User: The target is a nucleotidyltransferase domain-containing protein from an unclassified Endozoicomonas.

Target sequence: MFGPPEATLQQIIACLSAFTEISQAAIFGSRAIGTYRAGSDVDIVIWLTTDNPHTVARIAAALDELPTAYLFDLVDYGTITHEPLKAHIDDKAKPLILER

Starting antibody, with heavy (HC) and light (LC) chains each numbered sequentially: VH: DVQLQESGPSLVKPSQTLSLTCSVTGDSVTSNYWSWIRKFPGNRLEYMGYVSRDGSTYYNPSLKSRISITRDTSKNQYYLDLNSVTTEDTATYYCANSIDFYWGQGTLVTVSA VL: DIVLTQSPATLSVTPGNSVSLSCRASQSVKFVLHWYQQKSHESPRLLIKYARHLESGIPSRFRGRGRGTRFRLSINSVETEDFGMYFCQQLLSSTETFGGGTKLEIK

A model of the two together, with the target as the first chain:
Amino acid sequence: MFGPPEATLQQIIACLSAFTEISQAAIFGSRAIGTYRAGSDVDIVIWLTTDNPHTVARIAAALDELPTAYLFDLVDYGTITHEPLKAHIDDKAKPLILER
Amino acid sequence: DVQLQESGPSLVKPSQTLSLTCSVTGDSVTSNYWSWIRKFPGNRLEYMGYVSRDGSTYYNPSLKSRISITRDTSKNQYYLDLNSVTTEDTATYYCANSIDFYWGQGTLVTVSA
Amino acid sequence: DIVLTQSPATLSVTPGNSVSLSCRASQSVKFVLHWYQQKSHESPRLLIKYARHLESGIPSRFRGRGRGTRFRLSINSVETEDFGMYFCQQLLSSTETFGGGTKLEIK
Repeated sequence: MFGPPEATLQQIIACLSAFTEISQAAIFGSRAIGTYRAGSDVDIVIWLTTDNPHTVARIAAALDELPTAYLFDLVDYGTITHEPLKAHIDDKAKPLILER
Repeated sequence: DVQLQESGPSLVKPSQTLSLTCSVTGDSVTSNYWSWIRKFPGNRLEYMGYVSRDGSTYYNPSLKSRISITRDTSKNQYYLDLNSVTTEDTATYYCANSIDFYWGQGTLVTVSA
Repeated sequence: DIVLTQSPATLSVTPGNSVSLSCRASQSVKFVLHWYQQKSHESPRLLIKYARHLESGIPSRFRGRGRGTRFRLSINSVETEDFGMYFCQQLLSSTETFGGGTKLEIK
């Protein structure tokens, strides 16, 4: 099985769902493309509906408080200007279905 | 199973256009982003630009007035044209894709009189 | 452009010893940074993707660390096949940029 365990995914989804600023979220990188290694970081991309400059830091802090052994890396999709990377995320990232 | 192979001249005179070909096998030239990257003597690497899936392009601003990246879907190839070269354009040229981590073997192009 | 500064420029090591290579970015690249090895007359070989993820087939003695502006590549117990050039690459910005490289050579 590639990607984090289902229980960990549910913790991530519940955490991210508390932020109304997040319109979409996905897991990408080695975990999304089938190159997962146990003990690796979970790489998360988020789409934000706000221009609050501190929002990413607050979300990252909330993820770091989760009771899990995984570490989390977070990038705001809007800060990525390399179009090939954006296209890769659009095609290959595994969506997280947020609870609203 | 994706392979990139550079071809073209190894020697170009100053003020001429450097023209290189990348042959793509194992993927379609219209299904991915395809880039050119060069390595100067002294090991400095420079990203030159890409052609996208729909044929649109991006060029490094440092090269924008001199560079063109095009493709031929029937041959499954993409191309680099670099105009008005000087000796400072002497480098090993790679066709590449940094997202899927494909690199050609590189071709040395020397610009000299 | 986002400037990547690698240090040291040259690192001499006796096989069996461990080393750490540095890559510093002029502004945050988050975790969107890759490490490559390039031996003479070869194409770059991917080692580490997205700062910390070891590429399939790469020995576990290689380890990537860091985020934001400060990154490290470590090699535990260097082997003779490890000598060559190492460089970092960022993919966050429109133009990709590369570090100037670290040459790992036998002491």

Model: All structures and binding effects discussed here are computed predictions, and none is an experimental measurement.

User: The first step puts histidine in place of LC Ser93 and tyrosine in place of LC Ser94. In CDR-L3, these serines hydrogen-bond to the target's Thr81 and His82. What happens?

Model: The pair is predicted to impair binding severely, and no reliable pose emerges. Rings may crowd this close approach to the target's loop, though neither can be blamed separately.

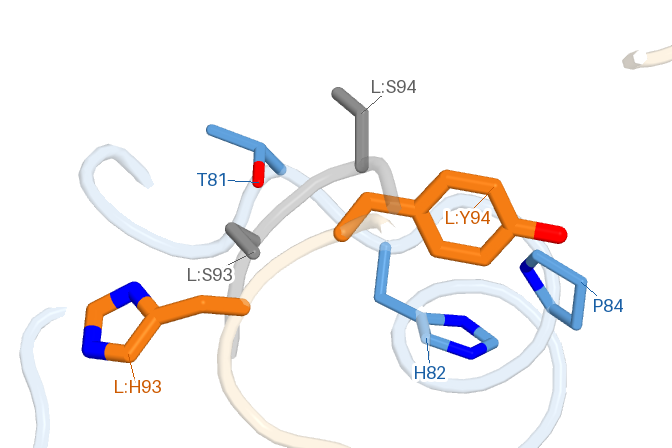
LC His93 and Tyr94 by target Thr81, His82 and Pro84, with old side chains gray, new ones orange and target residues blue. Only one of the repeated predictions is pictured each time, with dashes for its possible hydrogen bonds; the description keeps to bonds found in a majority of the models.

User: What about aspartate in place of HC Ser98, a CDR-H3 residue with no lasting target contact?

Model: It ranks far worse, and its placement is uncertain. Lost contacts cannot explain that; perhaps the charge disturbs the loop.

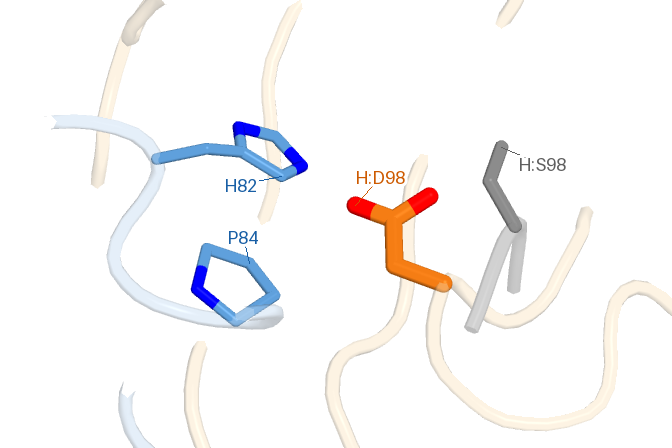
HC Asp98, laid onto the earlier pose, near target His82 and Pro84.

User: And histidine in place of HC Tyr33, which rests against the target's helix at Glu83, Pro84 and Ala87?

Model: The antibody is much less likely to bind, by the model, and finds no convincing pose. A smaller, more polar ring probably covers the helix poorly.

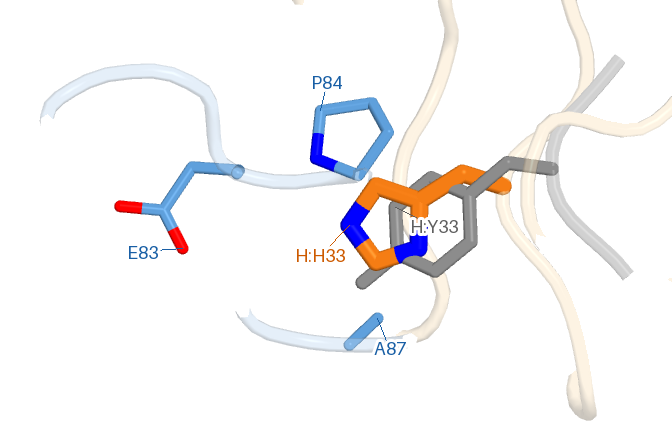
HC His33 with target Glu83, Pro84 and Ala87.

User: HC Ile99 contacts that helix at Pro84, Leu85 and His88. How does arginine in place of Ile99 fare?

Model: It is predicted to destabilize the complex greatly, leaving the pose unresolved. A long, charged side chain seems ill suited to this largely nonpolar patch.

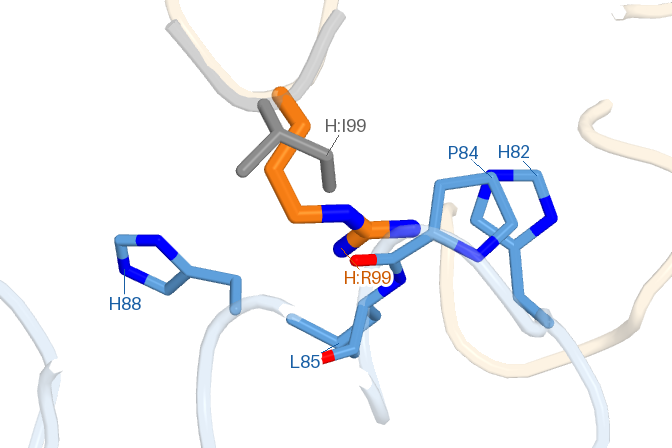
HC Arg99, laid onto the earlier pose, with target Pro84, Leu85 and His88.

User: Next is tyrosine in place of LC Phe31. The CDR-L1 phenylalanine lies against target Phe28 and the strand residues Asp43, Asp73, Leu74 and Val75.

Model: This is predicted to bind far worse, without a trustworthy pose. The only addition is a hydroxyl, so the site may lack room for it or a partner to bond with it.

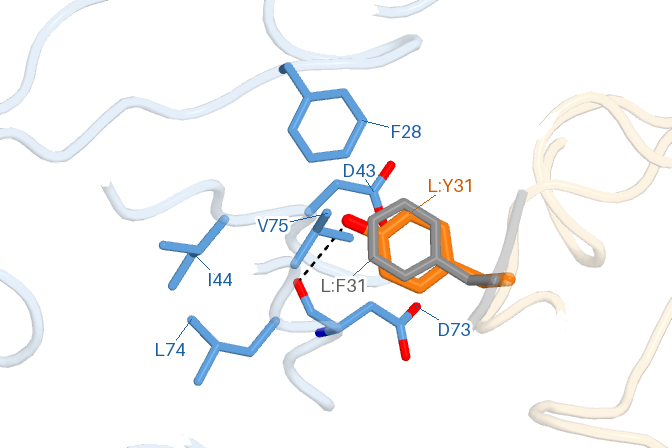
LC Tyr31 among target Phe28, Asp43, Asp73, Leu74 and Val75.

User: What of glutamine in place of LC Lys49, a framework residue that only grazes target Ser30 and Ile33?

Model: It ranks far worse, with no dependable pose. Such faint contacts do not explain the drop, though positive charge may help near the target's aspartates.

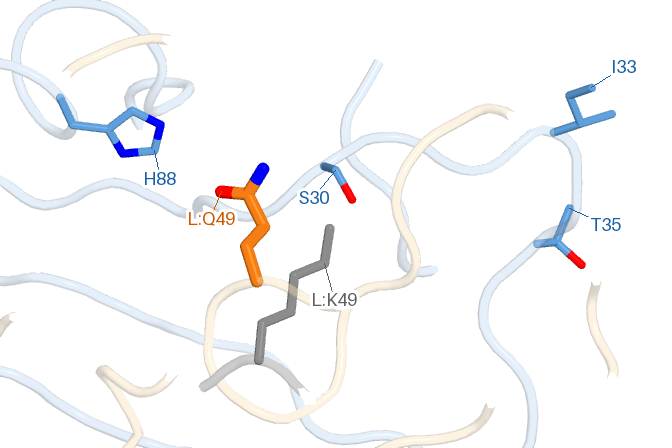
LC Gln49 near target Ser30 and Ile33.

User: Back at the ring beside target Phe28 and Val75, what does leucine in place of LC Phe31 do?

Model: It is predicted to impair binding, though less than tyrosine, and the pose is again uncertain. Together, the two results suggest the site prefers a flat, wholly nonpolar ring.

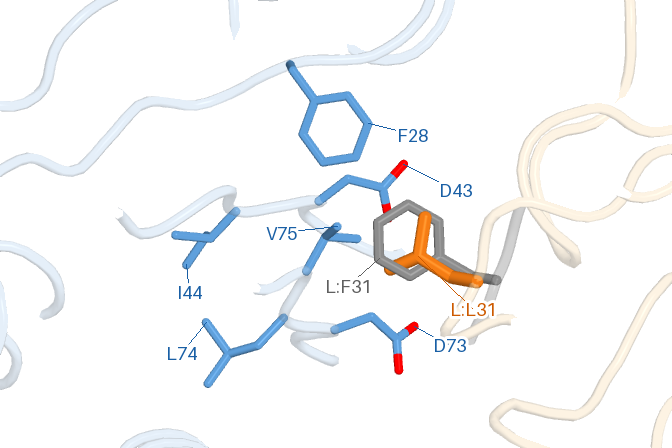
LC Leu31 among target Phe28, Asp43, Asp73, Leu74 and Val75.

User: Now take serine in place of HC Ile99, on the target's helix, with tyrosine in place of LC Arg52, which forms salt bridges to target Asp41 and Asp73.

Model: The combination is predicted to bind worse. Ser99 still touches target Pro84 and hydrogen-bonds to His88 and the Leu85 backbone. Tyr52 rests on both aspartates without pairing charges, while LC Arg67 picks up a salt bridge to Asp41. Either reduced nonpolar bulk or the lost charge could be responsible.

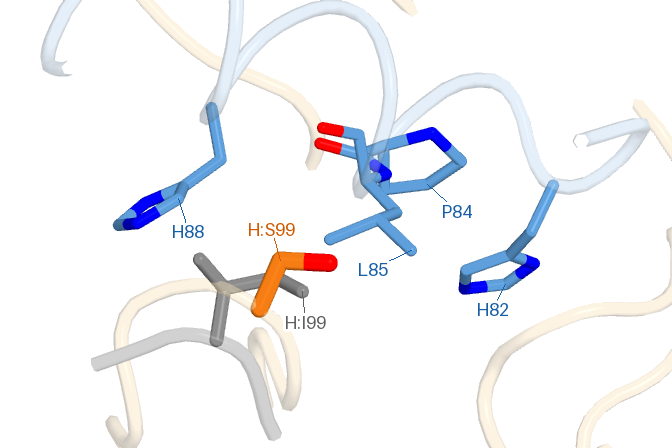
HC Ser99 with target Pro84, Leu85 and His88.

User: How about tryptophan in place of HC Tyr33, also on the helix, plus tyrosine in place of HC Arg53, the salt-bridge partner of target Asp91?

Model: The design ranks about the same, so the starting antibody stays. Trp33 keeps target Pro84 and Ala87 but loses Glu83, Tyr53 makes no steady contact, and HC Tyr47 leaves target His82. A large aromatic appears acceptable at position 33.

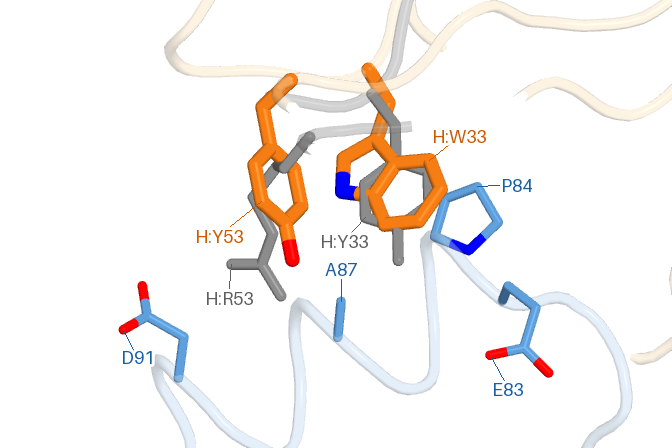
HC Trp33 and Tyr53 with target Glu83, Pro84, Ala87 and Asp91.

User: What follows from glutamine in place of LC Lys30, which touches target Val75, and proline in place of LC Thr95, which has no steady target contact?

Model: They are predicted to improve binding, and both carry forward in the best design so far. Gln30 stays on Val75 and adds hydrogen bonds to target Thr79 and the Asp76 backbone. Pro95 remains off the target but may stiffen CDR-L3. Contacts there shift: LC Ser94 gains a hydrogen bond to target His82 and loses one to Thr81, while LC Leu91 and Ser93 let go of His82. Either replacement could account for the gain.

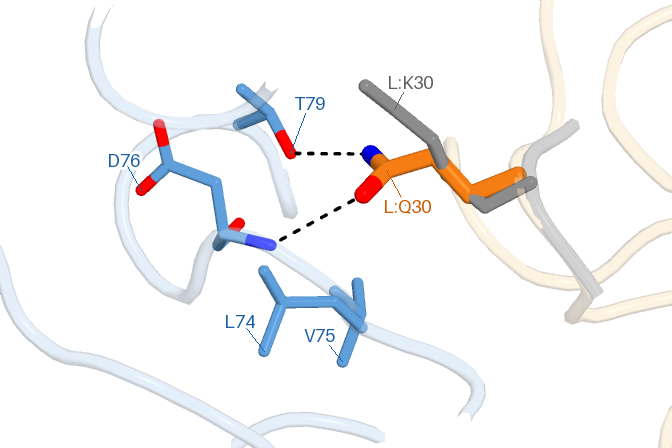
LC Gln30 with target Val75, Asp76 and Thr79.

User: On that design, consider tyrosine in place of HC Ile99, at the helix, and isoleucine in place of LC Leu92, which touches target Ile80 and bonds backbone to backbone with Thr81 and His82.

Model: This variant is less likely to bind, by the model. Ile92 preserves those contacts. Tyr99 leaves target Pro84 and Leu85 for Ala87, His88, Asp91 and Lys92, hydrogen-bonding to Asp91. That shift is the likelier cost, although it is not isolated.

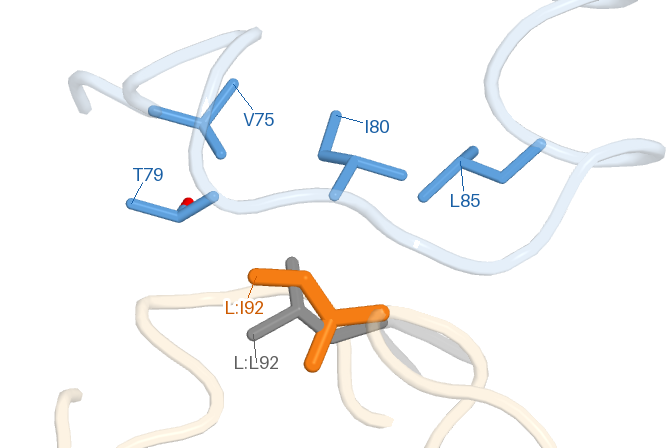
LC Ile92 with target Thr79, Ile80 and Leu85.

User: And glutamate in place of HC Ile99, against target Pro84, Leu85 and His88?

Model: Binding is predicted to be badly impaired, and no clear pose forms. Given the arginine result, this patch seems to reject either charge.

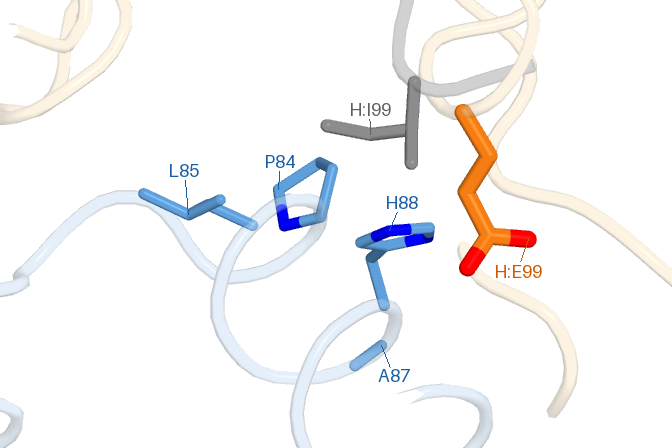
HC Glu99 with target Pro84, Leu85 and His88.

User: What does tyrosine in place of HC Arg53 do alone, given the arginine's salt bridge to target Asp91?

Model: The ranking is essentially unchanged, and Arg53 is kept. Tyrosine finds no lasting contact, so the bridge probably contributes little, as is common for exposed charge pairs.

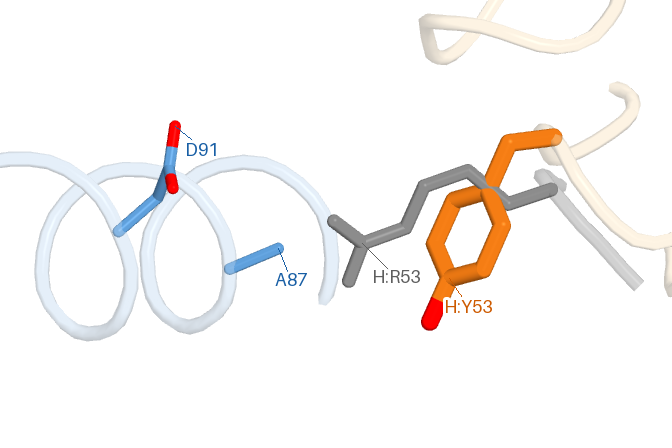
HC Tyr53 near target Ala87 and Asp91.

User: Next come asparagine in place of LC Tyr50, which sits on target Phe28, and phenylalanine in place of LC Leu92, along the target's Ile80 to His82 loop.

Model: They are predicted to destabilize the complex. Asn50 loses Phe28 and merely brushes target Asp43 and Asp73. Phe92 touches target Thr79 and Ile80 and keeps the backbone bond to Thr81, but loses the one to His82. Either loss might matter.

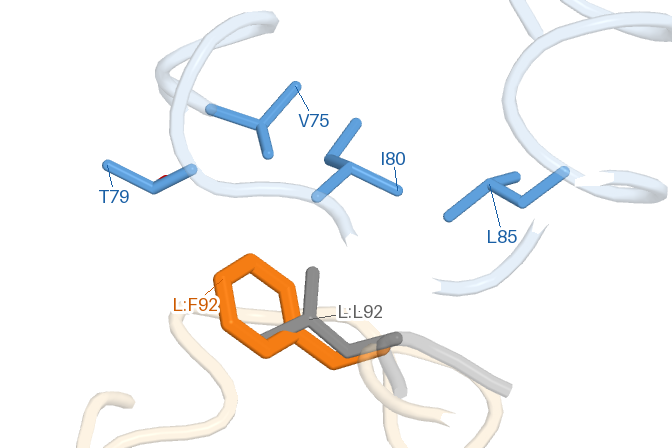
LC Phe92 with target Thr79, Ile80 and Leu85.

User: What about asparagine in place of HC Tyr33 and glutamine in place of LC Tyr50, the rings covering target Pro84 and Phe28, respectively?

Model: The design ranks far worse and cannot be placed with confidence. Amides probably cannot supply the same broad packing, though the two effects are inseparable here.

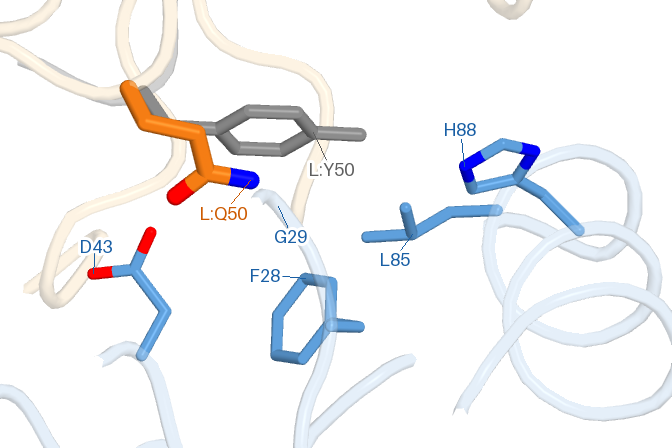
LC Gln50, laid onto the earlier pose, with target Phe28, Gly29 and Asp43.

User: How does isoleucine in place of LC Val32 do? The CDR-L1 valine touches target Leu85.

Model: It is predicted to bind better and joins Gln30 and Pro95 in the best design so far. Ile32 keeps Leu85 and also reaches target Val75. Its extra carbon likely fills a small nonpolar gap between helix and strand.

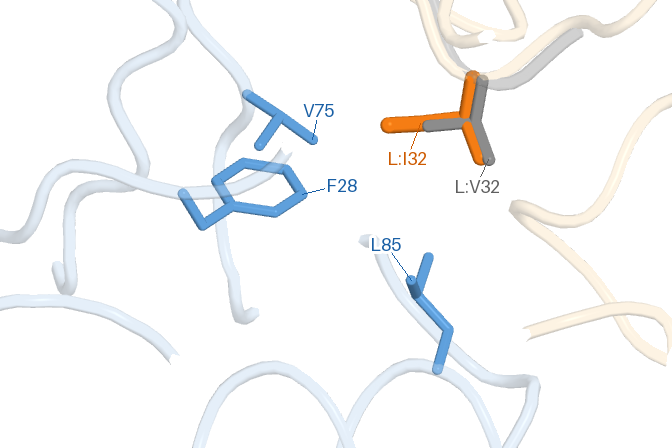
LC Ile32 with target Phe28, Val75 and Leu85.

User: And aspartate in place of HC Ser98, which has no steady contact, with methionine in place of HC Ile99, on target Pro84, Leu85 and His88?

Model: The pair is predicted to impair binding sharply and is dropped. Asp98 now touches Pro84, while Met99 abandons all of isoleucine's partners for target Ala87. Asp98 already ranked far worse alone, so methionine's share is unclear.

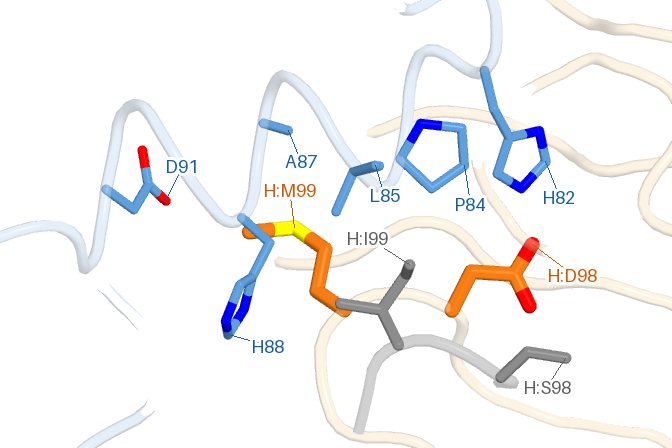
HC Asp98 and Met99 with target Pro84, Leu85, Ala87 and His88.

User: Which design is best overall, and what does this target want?

Model: The best carries LC Gln30, Ile32 and Pro95. It ranks far better than the start, with moderate confidence in its predicted interface.

Final sequences: VH: DVQLQESGPSLVKPSQTLSLTCSVTGDSVTSNYWSWIRKFPGNRLEYMGYVSRDGSTYYNPSLKSRISITRDTSKNQYYLDLNSVTTEDTATYYCANSIDFYWGQGTLVTVSA VL: DIVLTQSPATLSVTPGNSVSLSCRASQSVQFILHWYQQKSHESPRLLIKYARHLESGIPSRFRGRGRGTRFRLSINSVETEDFGMYFCQQLLSSPETFGGGTKLEIK

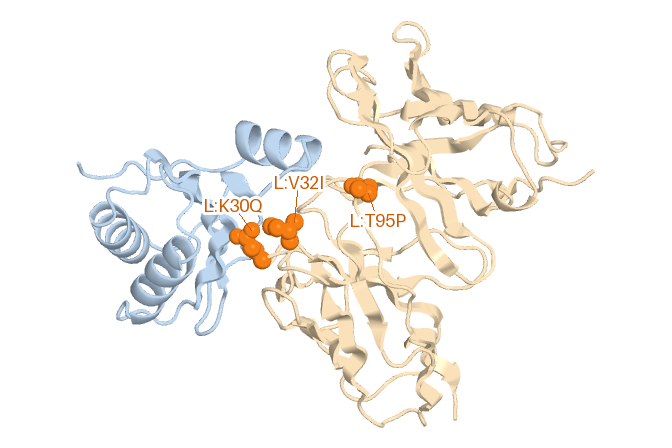
The final complex, with the target pale blue, the antibody pale orange and the changed side chains as orange spheres.

The predictions favor close nonpolar packing: phenylalanine at LC 31 against target Phe28 and the strands, isoleucine at LC 32 between Val75 and Leu85, and isoleucine at HC 99 with a large aromatic at HC 33 on the helix around Pro84. Evidence from paired replacements also supports LC Tyr50 on target Phe28, LC Arg52 by Asp41 and Asp73, LC Gln30 bonding to Asp76 and Thr79 alongside LC Pro95, and LC Leu92 and small serines at 93 and 94 along the Ile80 to His82 loop. HC 53 appears tolerant.

They disfavor either charge at HC 99, aspartate at HC 98, smaller polar residues at HC 33, tyrosine or leucine at LC 31, and glutamine in place of LC Lys49.